The target is a DsrE family protein.

Target sequence: MKRKVGRRGGIAALAAMGAVTPAAAQVSGPREKVVYHLNQPGGEEFAFYRQFLVNVANHLTVLTPGQFDFRVVMHGPGVNLLRIAAKHDPQVAARIDELKLAGVRFEICRITLRNSNIRIEELYDAGEDDLVPSGVGQLGRLQWDGFAYIKI

Starting minibinder sequence: SMTYKELVALLLAKLQAKRRAMGGSGSAEAKNTDSLILLSQKIQIAIPNGEAIRASAPESEESPEEVARQASRQDRAGAKLTEFVKEQLRLLQ

Here is the predicted structure of the unmutated complex.
């Protein structure tokens, strides 16, 4: 008698198995929130940008697909990832597209564009919904919203 | 017509054959081929069918409009990747 309900608490395990086995139920839960700060030039032959993109891609490989909210915030020289590197190197562009397909957001400092007289059309695959009012401001806001901050 | 997954697998196979033909070269062409192999392997592993993997019913307060914009961004990225893979295959002919 004393184990009938407690051991049949494995019935909750059966229901949990049913709730756990569906892929959507297994991936439910808080997303890992990360903001990558990009404010540097790309270096010789864009070596830093290639390393940066590879590091972001590697980070995704240890996470459950779709269970993350990754932002790359670009300001100052960091906008040259999109203005120069992605425009001139198809492999850089493809790496960015791969990250975007996985759900990574690439966010652009509006103040940087204004101060440097850069039109958004000069930036690889960028539109108005990619602009943030301030790159530094966005970094602060995201951290207040629980994003982990990473500078590569 | 080939699926995105089949296109990526074909590209990777052709790049690996090309790289083997070069031997242990440290040339710019060998480095470029190695870079393409690594990129193709990452694409193949991370996004096996080339389709966006959207977050399940998240606990965040995303608006329907933001969900749609994100889906659109991911769809556009997938189309760009498909064209990149096709172009790389063309260049290997």
């Amino acid at each position: 008698m004393k184990r009938k309900v407690g051991r049949r608490g494995g019935i909750a395990a059966l229901a949990a198995m049913g709730a756990v086995t569906p892929a959507a139920a297994q991936v439910s839960g808080p997303r890992e929130k990360v903001v990558y700060h990009l404010n540097q030039p790309g270096g010789e032959e864009f070596a830093f940008y290639r390393q940066f993109l590879v590091n972001v891609a590697n980070h995704l490989t240890v996470l459950t697909p779709g269970q993350f909210d990754f932002r790359v915030v670009m300001h100052g020289p960091g906008v040259n990832l999109l203005r120069i590197a992605a425009k001139h190197d198809p492999q850089v562009a493809a790496r960015i597209d791969e990250l975007k397909l996985a759900g990574v957001r690439f966010e652009i400092c509006r103040i940087t564009l204004r101060n440097s007289n850069i039109r958004i059309e000069e930036l690889y695959d960028a539109g108005e919904d990619d602009l943030v009012p301030s790159g530094v401001g966005q970094l602060g806001r995201l951290q207040w919203d629980g994003f982990a901050y990473i500078k590569i | 017509s080939m699926t995105y997954k089949e296109l990526v697998a074909l590209l990777l196979a052709k790049l690996q054959a090309k790289r083997r033909a070069m031997g242990g070269s440290g040339s710019a062409e060998a480095k470029n081929t190695d870079s393409l192999i690594l990129l193709s392997q990452k694409i193949q592993i991370a996004i096996p069918n080339g389709e966006a993997i959207r977050a399940s019913a998240p606990e965040s307060e995303e608006s329907p409009e933001e969900v749609a914009r994100q889906a659109s961004r991911q769809d556009r990225a997938g189309a760009k990747l498909t064209e990149f893979v096709k172009e790389q295959l063309r260049l290997l002919q």

All structures and outcomes described here are computed predictions, and none comes from an experiment.

The first mutant of the binder is S60Y/L81S. Loop residue S60 has no stable contact, while L81 in helix 3 rests on target A94, D97 and E98. Predicted binding is greatly reduced, and no reliable pose emerges. Losing leucine's nonpolar bulk is a likely cause, though the swaps are not separated.

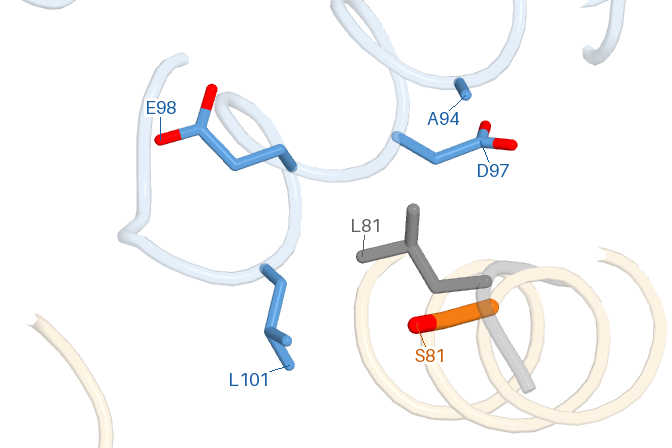
L81S by target A94, D97, E98 and L101, with the old side chain gray, the new one orange and target residues blue. Throughout, dashed lines are the polar contacts of just the one model drawn; the text follows the consensus of the predictions, so the two can differ.

L36S/L81F changes the same leucine along with L36, which lies against target Q91 from helix 2. The result is sharply reduced predicted binding and no dependable pose. Serine may cover too little surface, or phenylalanine may fit poorly.

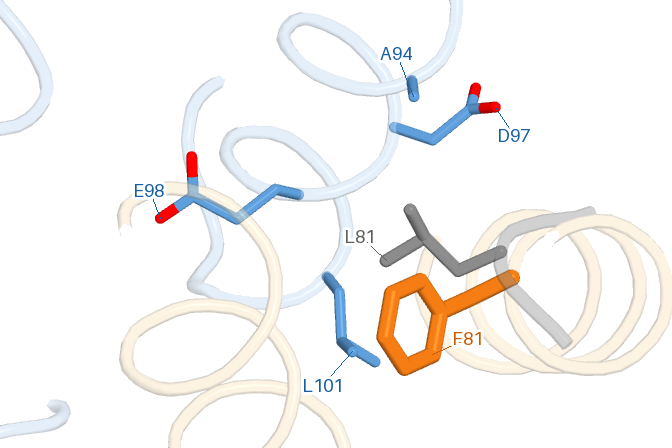
L81F beside target A94, D97, E98 and L101.

In A46N/K80H, the helix 2 alanine grazes target E98, and the helix 3 lysine lies along target D97 and D125. Predicted binding is much reduced. The binder docks differently, with H80 on target A94 and N46 just reaching target A16. Losing a positive charge near two aspartates may contribute.

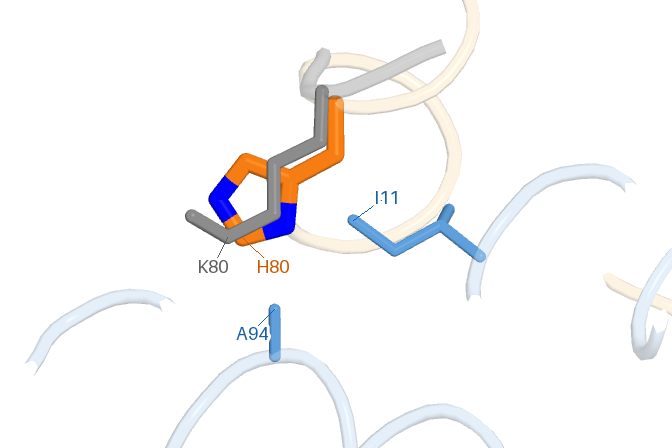
K80H with target I11 and A94.

N32E/R73K alters N32 in helix 2, hydrogen-bonded to target Q91, and R73 in helix 3, which pairs with target D129 while leaning on the like-charged target R105. This mutant has greatly reduced predicted binding. Without a trustworthy pose, contacts cannot say which swap is responsible.

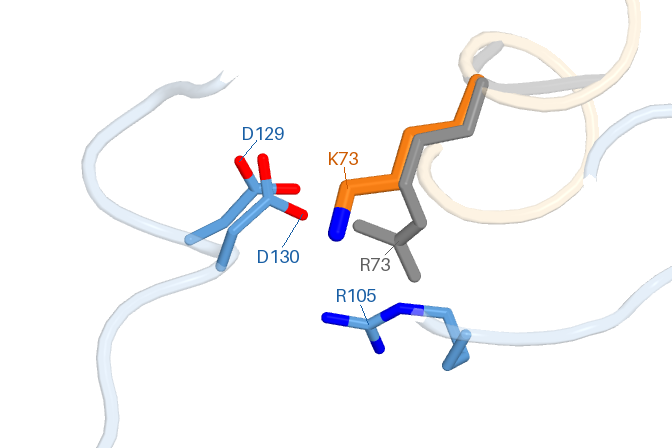
R73K near target R105, D129 and D130.

L39R replaces a helix 2 leucine that sits against target Q91 and R95. Predicted binding is reduced. The arginine hydrogen-bonds to Q91, touches target A94 and forms a salt bridge with target E98, but the pose shifts and binder N32, S35 and L36 lose their hold on Q91. Those losses seem to outweigh the gains.

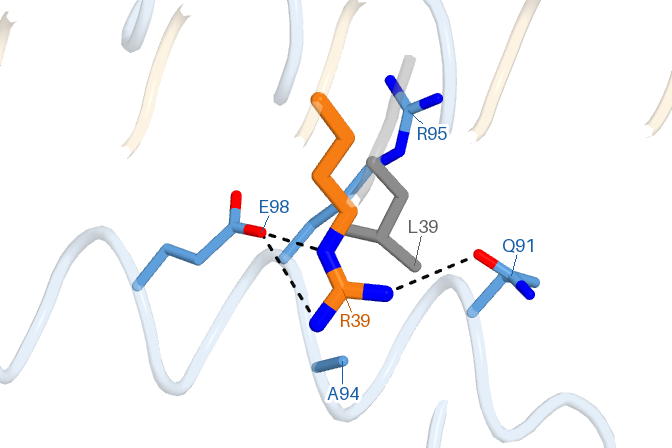
L39R among target Q91, A94, R95 and E98.

L39S/A46K swaps that leucine again, together with the alanine skimming target E98. Here predicted binding is strongly reduced, and the binder cannot be placed reliably. Serine may leave a gap, or lysine may crowd a site that suits alanine.

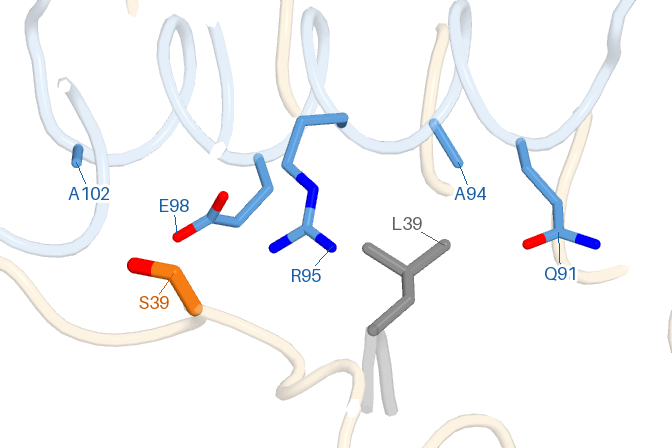
L39S with target Q91, A94, R95 and E98.

I43T/R73L changes I43, a helix 2 residue without a lasting contact, and the arginine paired with target D129. Predicted binding is far reduced, leaving no credible pose. Leucine cannot form the salt bridge, a plausible but unisolated cause.

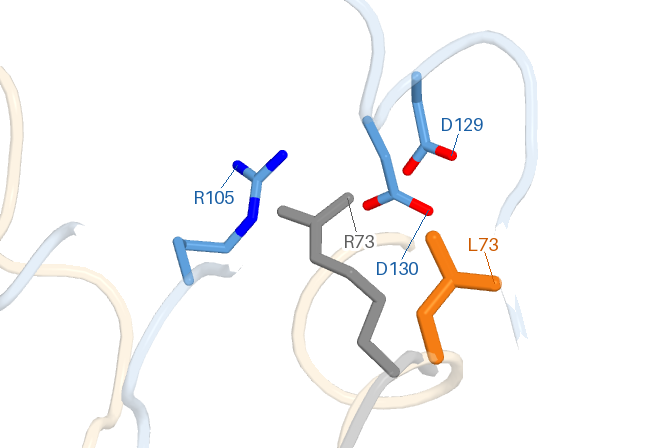
R73L near target R105, D129 and D130.

R73K alone replaces the arginine between target R105 and D129. Predicted binding is improved, and this mutant replaces the start as the parent sequence. Lysine forms salt bridges with target D129 and D130 and hydrogen-bonds to the D129 backbone, no longer pressing on R105. Better charge pairing in this pose may explain the gain, which also points to N32E as the liability in N32E/R73K.

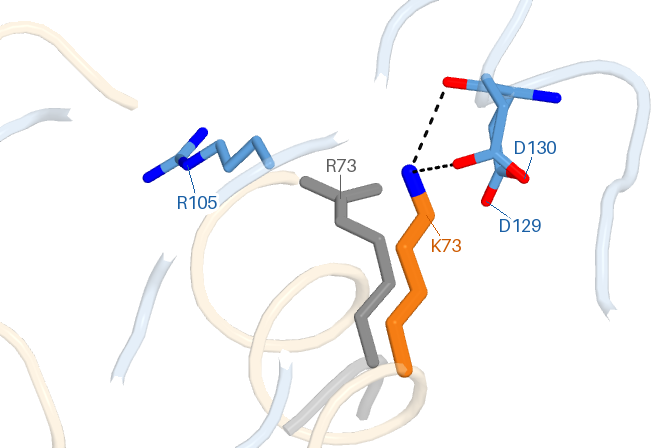
R73K with target R105, D129 and D130.

G50M adds a side chain where a helix 2 glycine brushes target L101. The swap leaves predicted binding greatly reduced. The binder adopts a different pose in which methionine finds no stable partner, suggesting that this parent sequence does not accommodate the bulk.

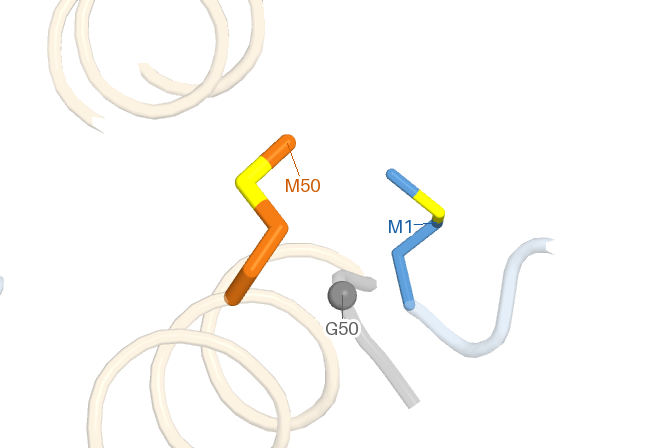
G50M with target M1.

R76V replaces a helix 3 arginine that lies against target D125 in a salt bridge. Predicted binding is severely reduced, with no reliable pose. Valine removes both reach and charge and is less suited to a helix, any of which could matter.

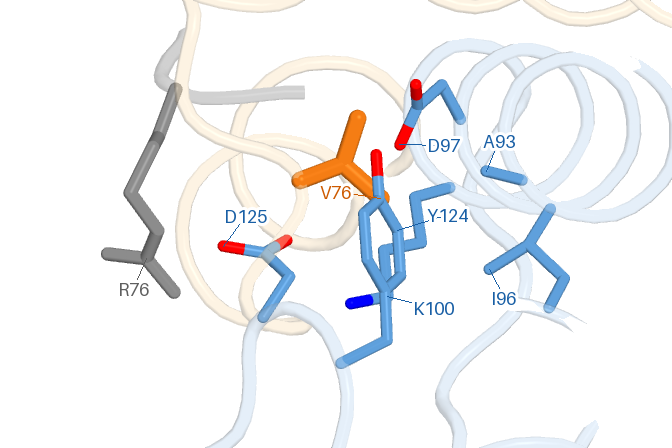
R76V near target D97, K100, Y124 and D125.

Both swaps in L36Q/S56E fall in helix 2, where L36 touches target Q91 and S56 shares a backbone hydrogen bond with target G66. Together they give much reduced predicted binding and an uncertain placement. Lost nonpolar contact or added negative charge near target D69 could be responsible.

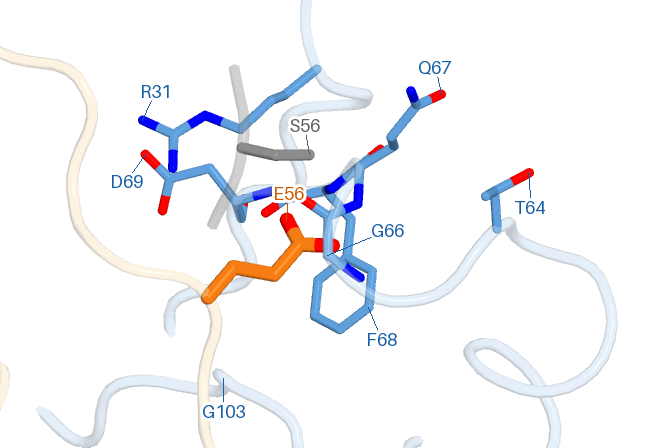
S56E near target R31, G66, Q67 and D69.

I43H replaces an isoleucine that now lightly touches target E98. Predicted binding is greatly reduced, and no convincing pose remains. So faint a contact does not explain so large a loss.

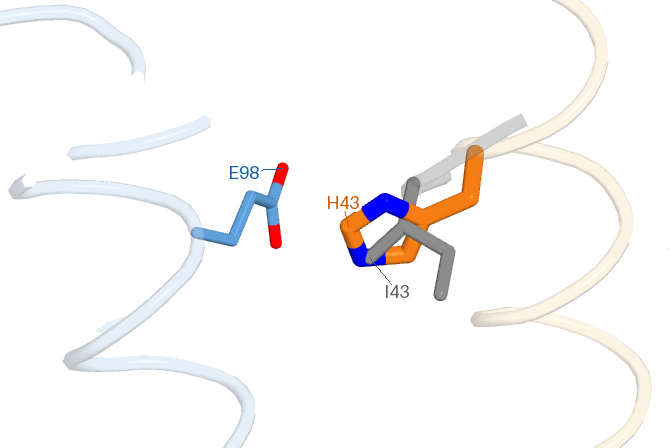
I43H beside target E98.

Y4L/K73R changes Y4 in helix 1, which has no persistent contact, and reverts the lysine bridging target D129 and D130. The pair gives improved predicted binding and enters the parent sequence. L4 grazes target L101, and R73 keeps both salt bridges. In the shifted pose, binder S35 hydrogen-bonds to target R95 and binder L38 meets target V54. Only Y4L now differs from the start, so it probably helps, perhaps by changing how the helices settle.

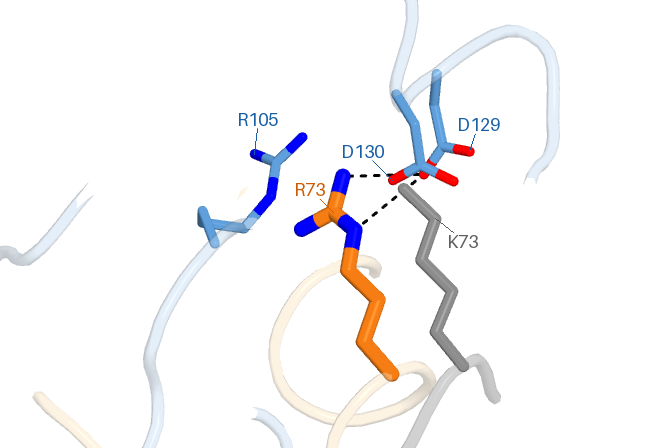
K73R with target R105, D129 and D130.

G50M/G78L replaces two glycines: G50, currently without a stable contact, and G78 in helix 3, at the edge of target L101. Predicted binding is improved, and both swaps join the parent sequence. Both side chains rest on L101, and a shift brings binder N49 onto target P65, G66 and F68. Burying L101 is the likely benefit. Since G50M alone was harmful earlier, methionine may depend on L78 or on the changed parent sequence.

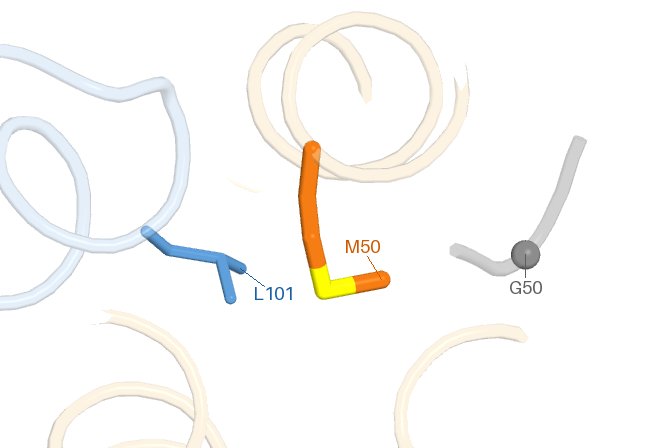
G50M beside target L101.

S35E/N49T alters two helix 2 residues. S35 hydrogen-bonds to target Q91 and R95, while N49 touches target P65, F68 and A102 and bonds to the target G66 backbone. Predicted binding is essentially unchanged, so the parent sequence stays. E35 retains the backbone bond to R95 and T49 keeps the packing, suggesting that the lost hydrogen bonds are dispensable or offset by new contacts elsewhere.

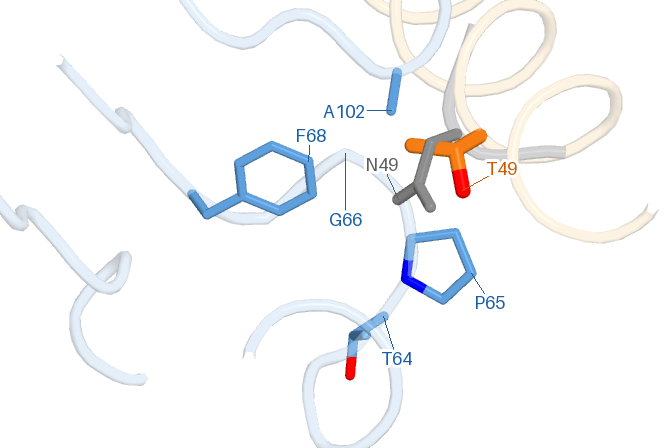
N49T among target P65, G66, F68 and A102.

In A46M/F84S, the alanine nestles against target E98, L101 and A102, and the helix 3 phenylalanine covers target P90, Q91 and A94. Predicted binding is heavily reduced. The pose shifts, M46 keeps only A102, and S84 has no lasting partner. Crowding at 46 and loss of the ring are both plausible causes.

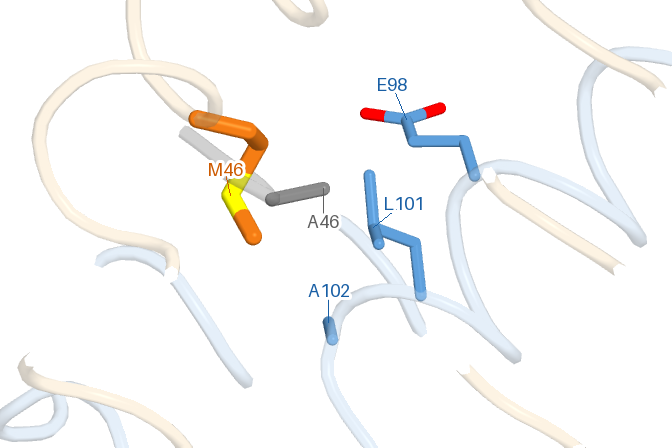
A46M with target E98, L101 and A102.

S35D/M50Y replaces the serine bonded to target Q91 and R95 and the methionine on target L101. This mutant shows greatly reduced predicted binding and no dependable pose. Aspartate may weaken the helix, or rigid tyrosine may not fit where flexible methionine does.

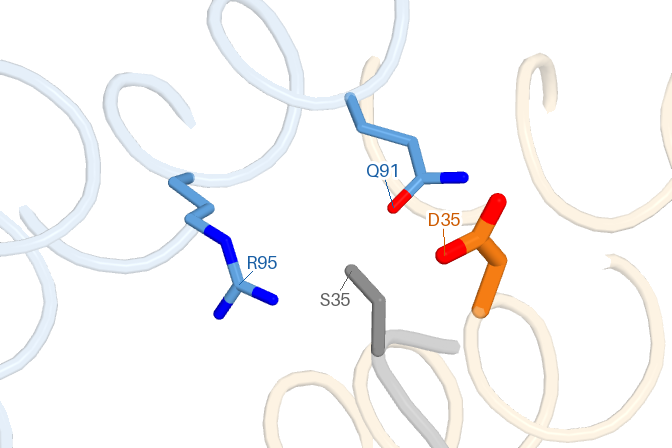
S35D near target Q91 and R95.

L36Y puts a ring in place of the leucine on target Q91. Predicted binding is about the same, and the swap is not kept. Tyrosine still lies against Q91, although binder N32 and F84 lose touch with it, so the site appears to tolerate another large side chain.

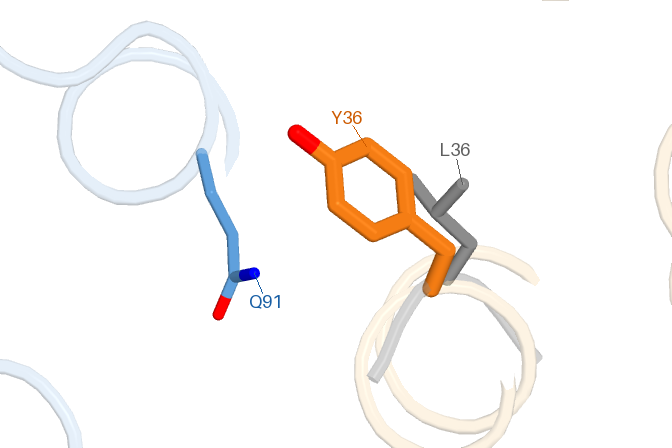
L36Y beside target Q91.

The best design carries Y4L/G50M/G78L, with a confidently modelled interface and greatly improved predicted binding over the start.

Final sequence: SMTLKELVALLLAKLQAKRRAMGGSGSAEAKNTDSLILLSQKIQIAIPNMEAIRASAPESEESPEEVARQASRQDRALAKLTEFVKEQLRLLQ

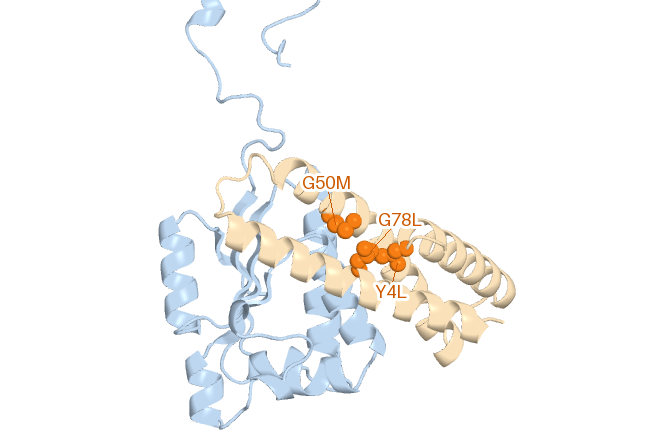
The final complex, with the target pale blue, the binder pale orange and Y4L, G50M and G78L as orange spheres.

The predictions favor a binder that surrounds target L101 and its neighbors with nonpolar side chains: small A46, M50 together with L78, and L81. Binder L39 and F84 extend this cover toward target A94, and leucine is preferred to tyrosine at position 4. Near target Q91, the models favor neutral N32 and a large residue at 36. Along helix 3, they favor long, positive side chains at 73, 76 and 80, facing target D129, D130, D125 and D97, with either lysine or arginine workable at 73.

Binder positions 35 and 49 allow some variation. The predictions argue against arginine at 39, histidine at 43 and valine at 76. Less certainly, because those swaps came in pairs, they also disfavor enlarging A46 or cutting the large nonpolar interface residues down to serine.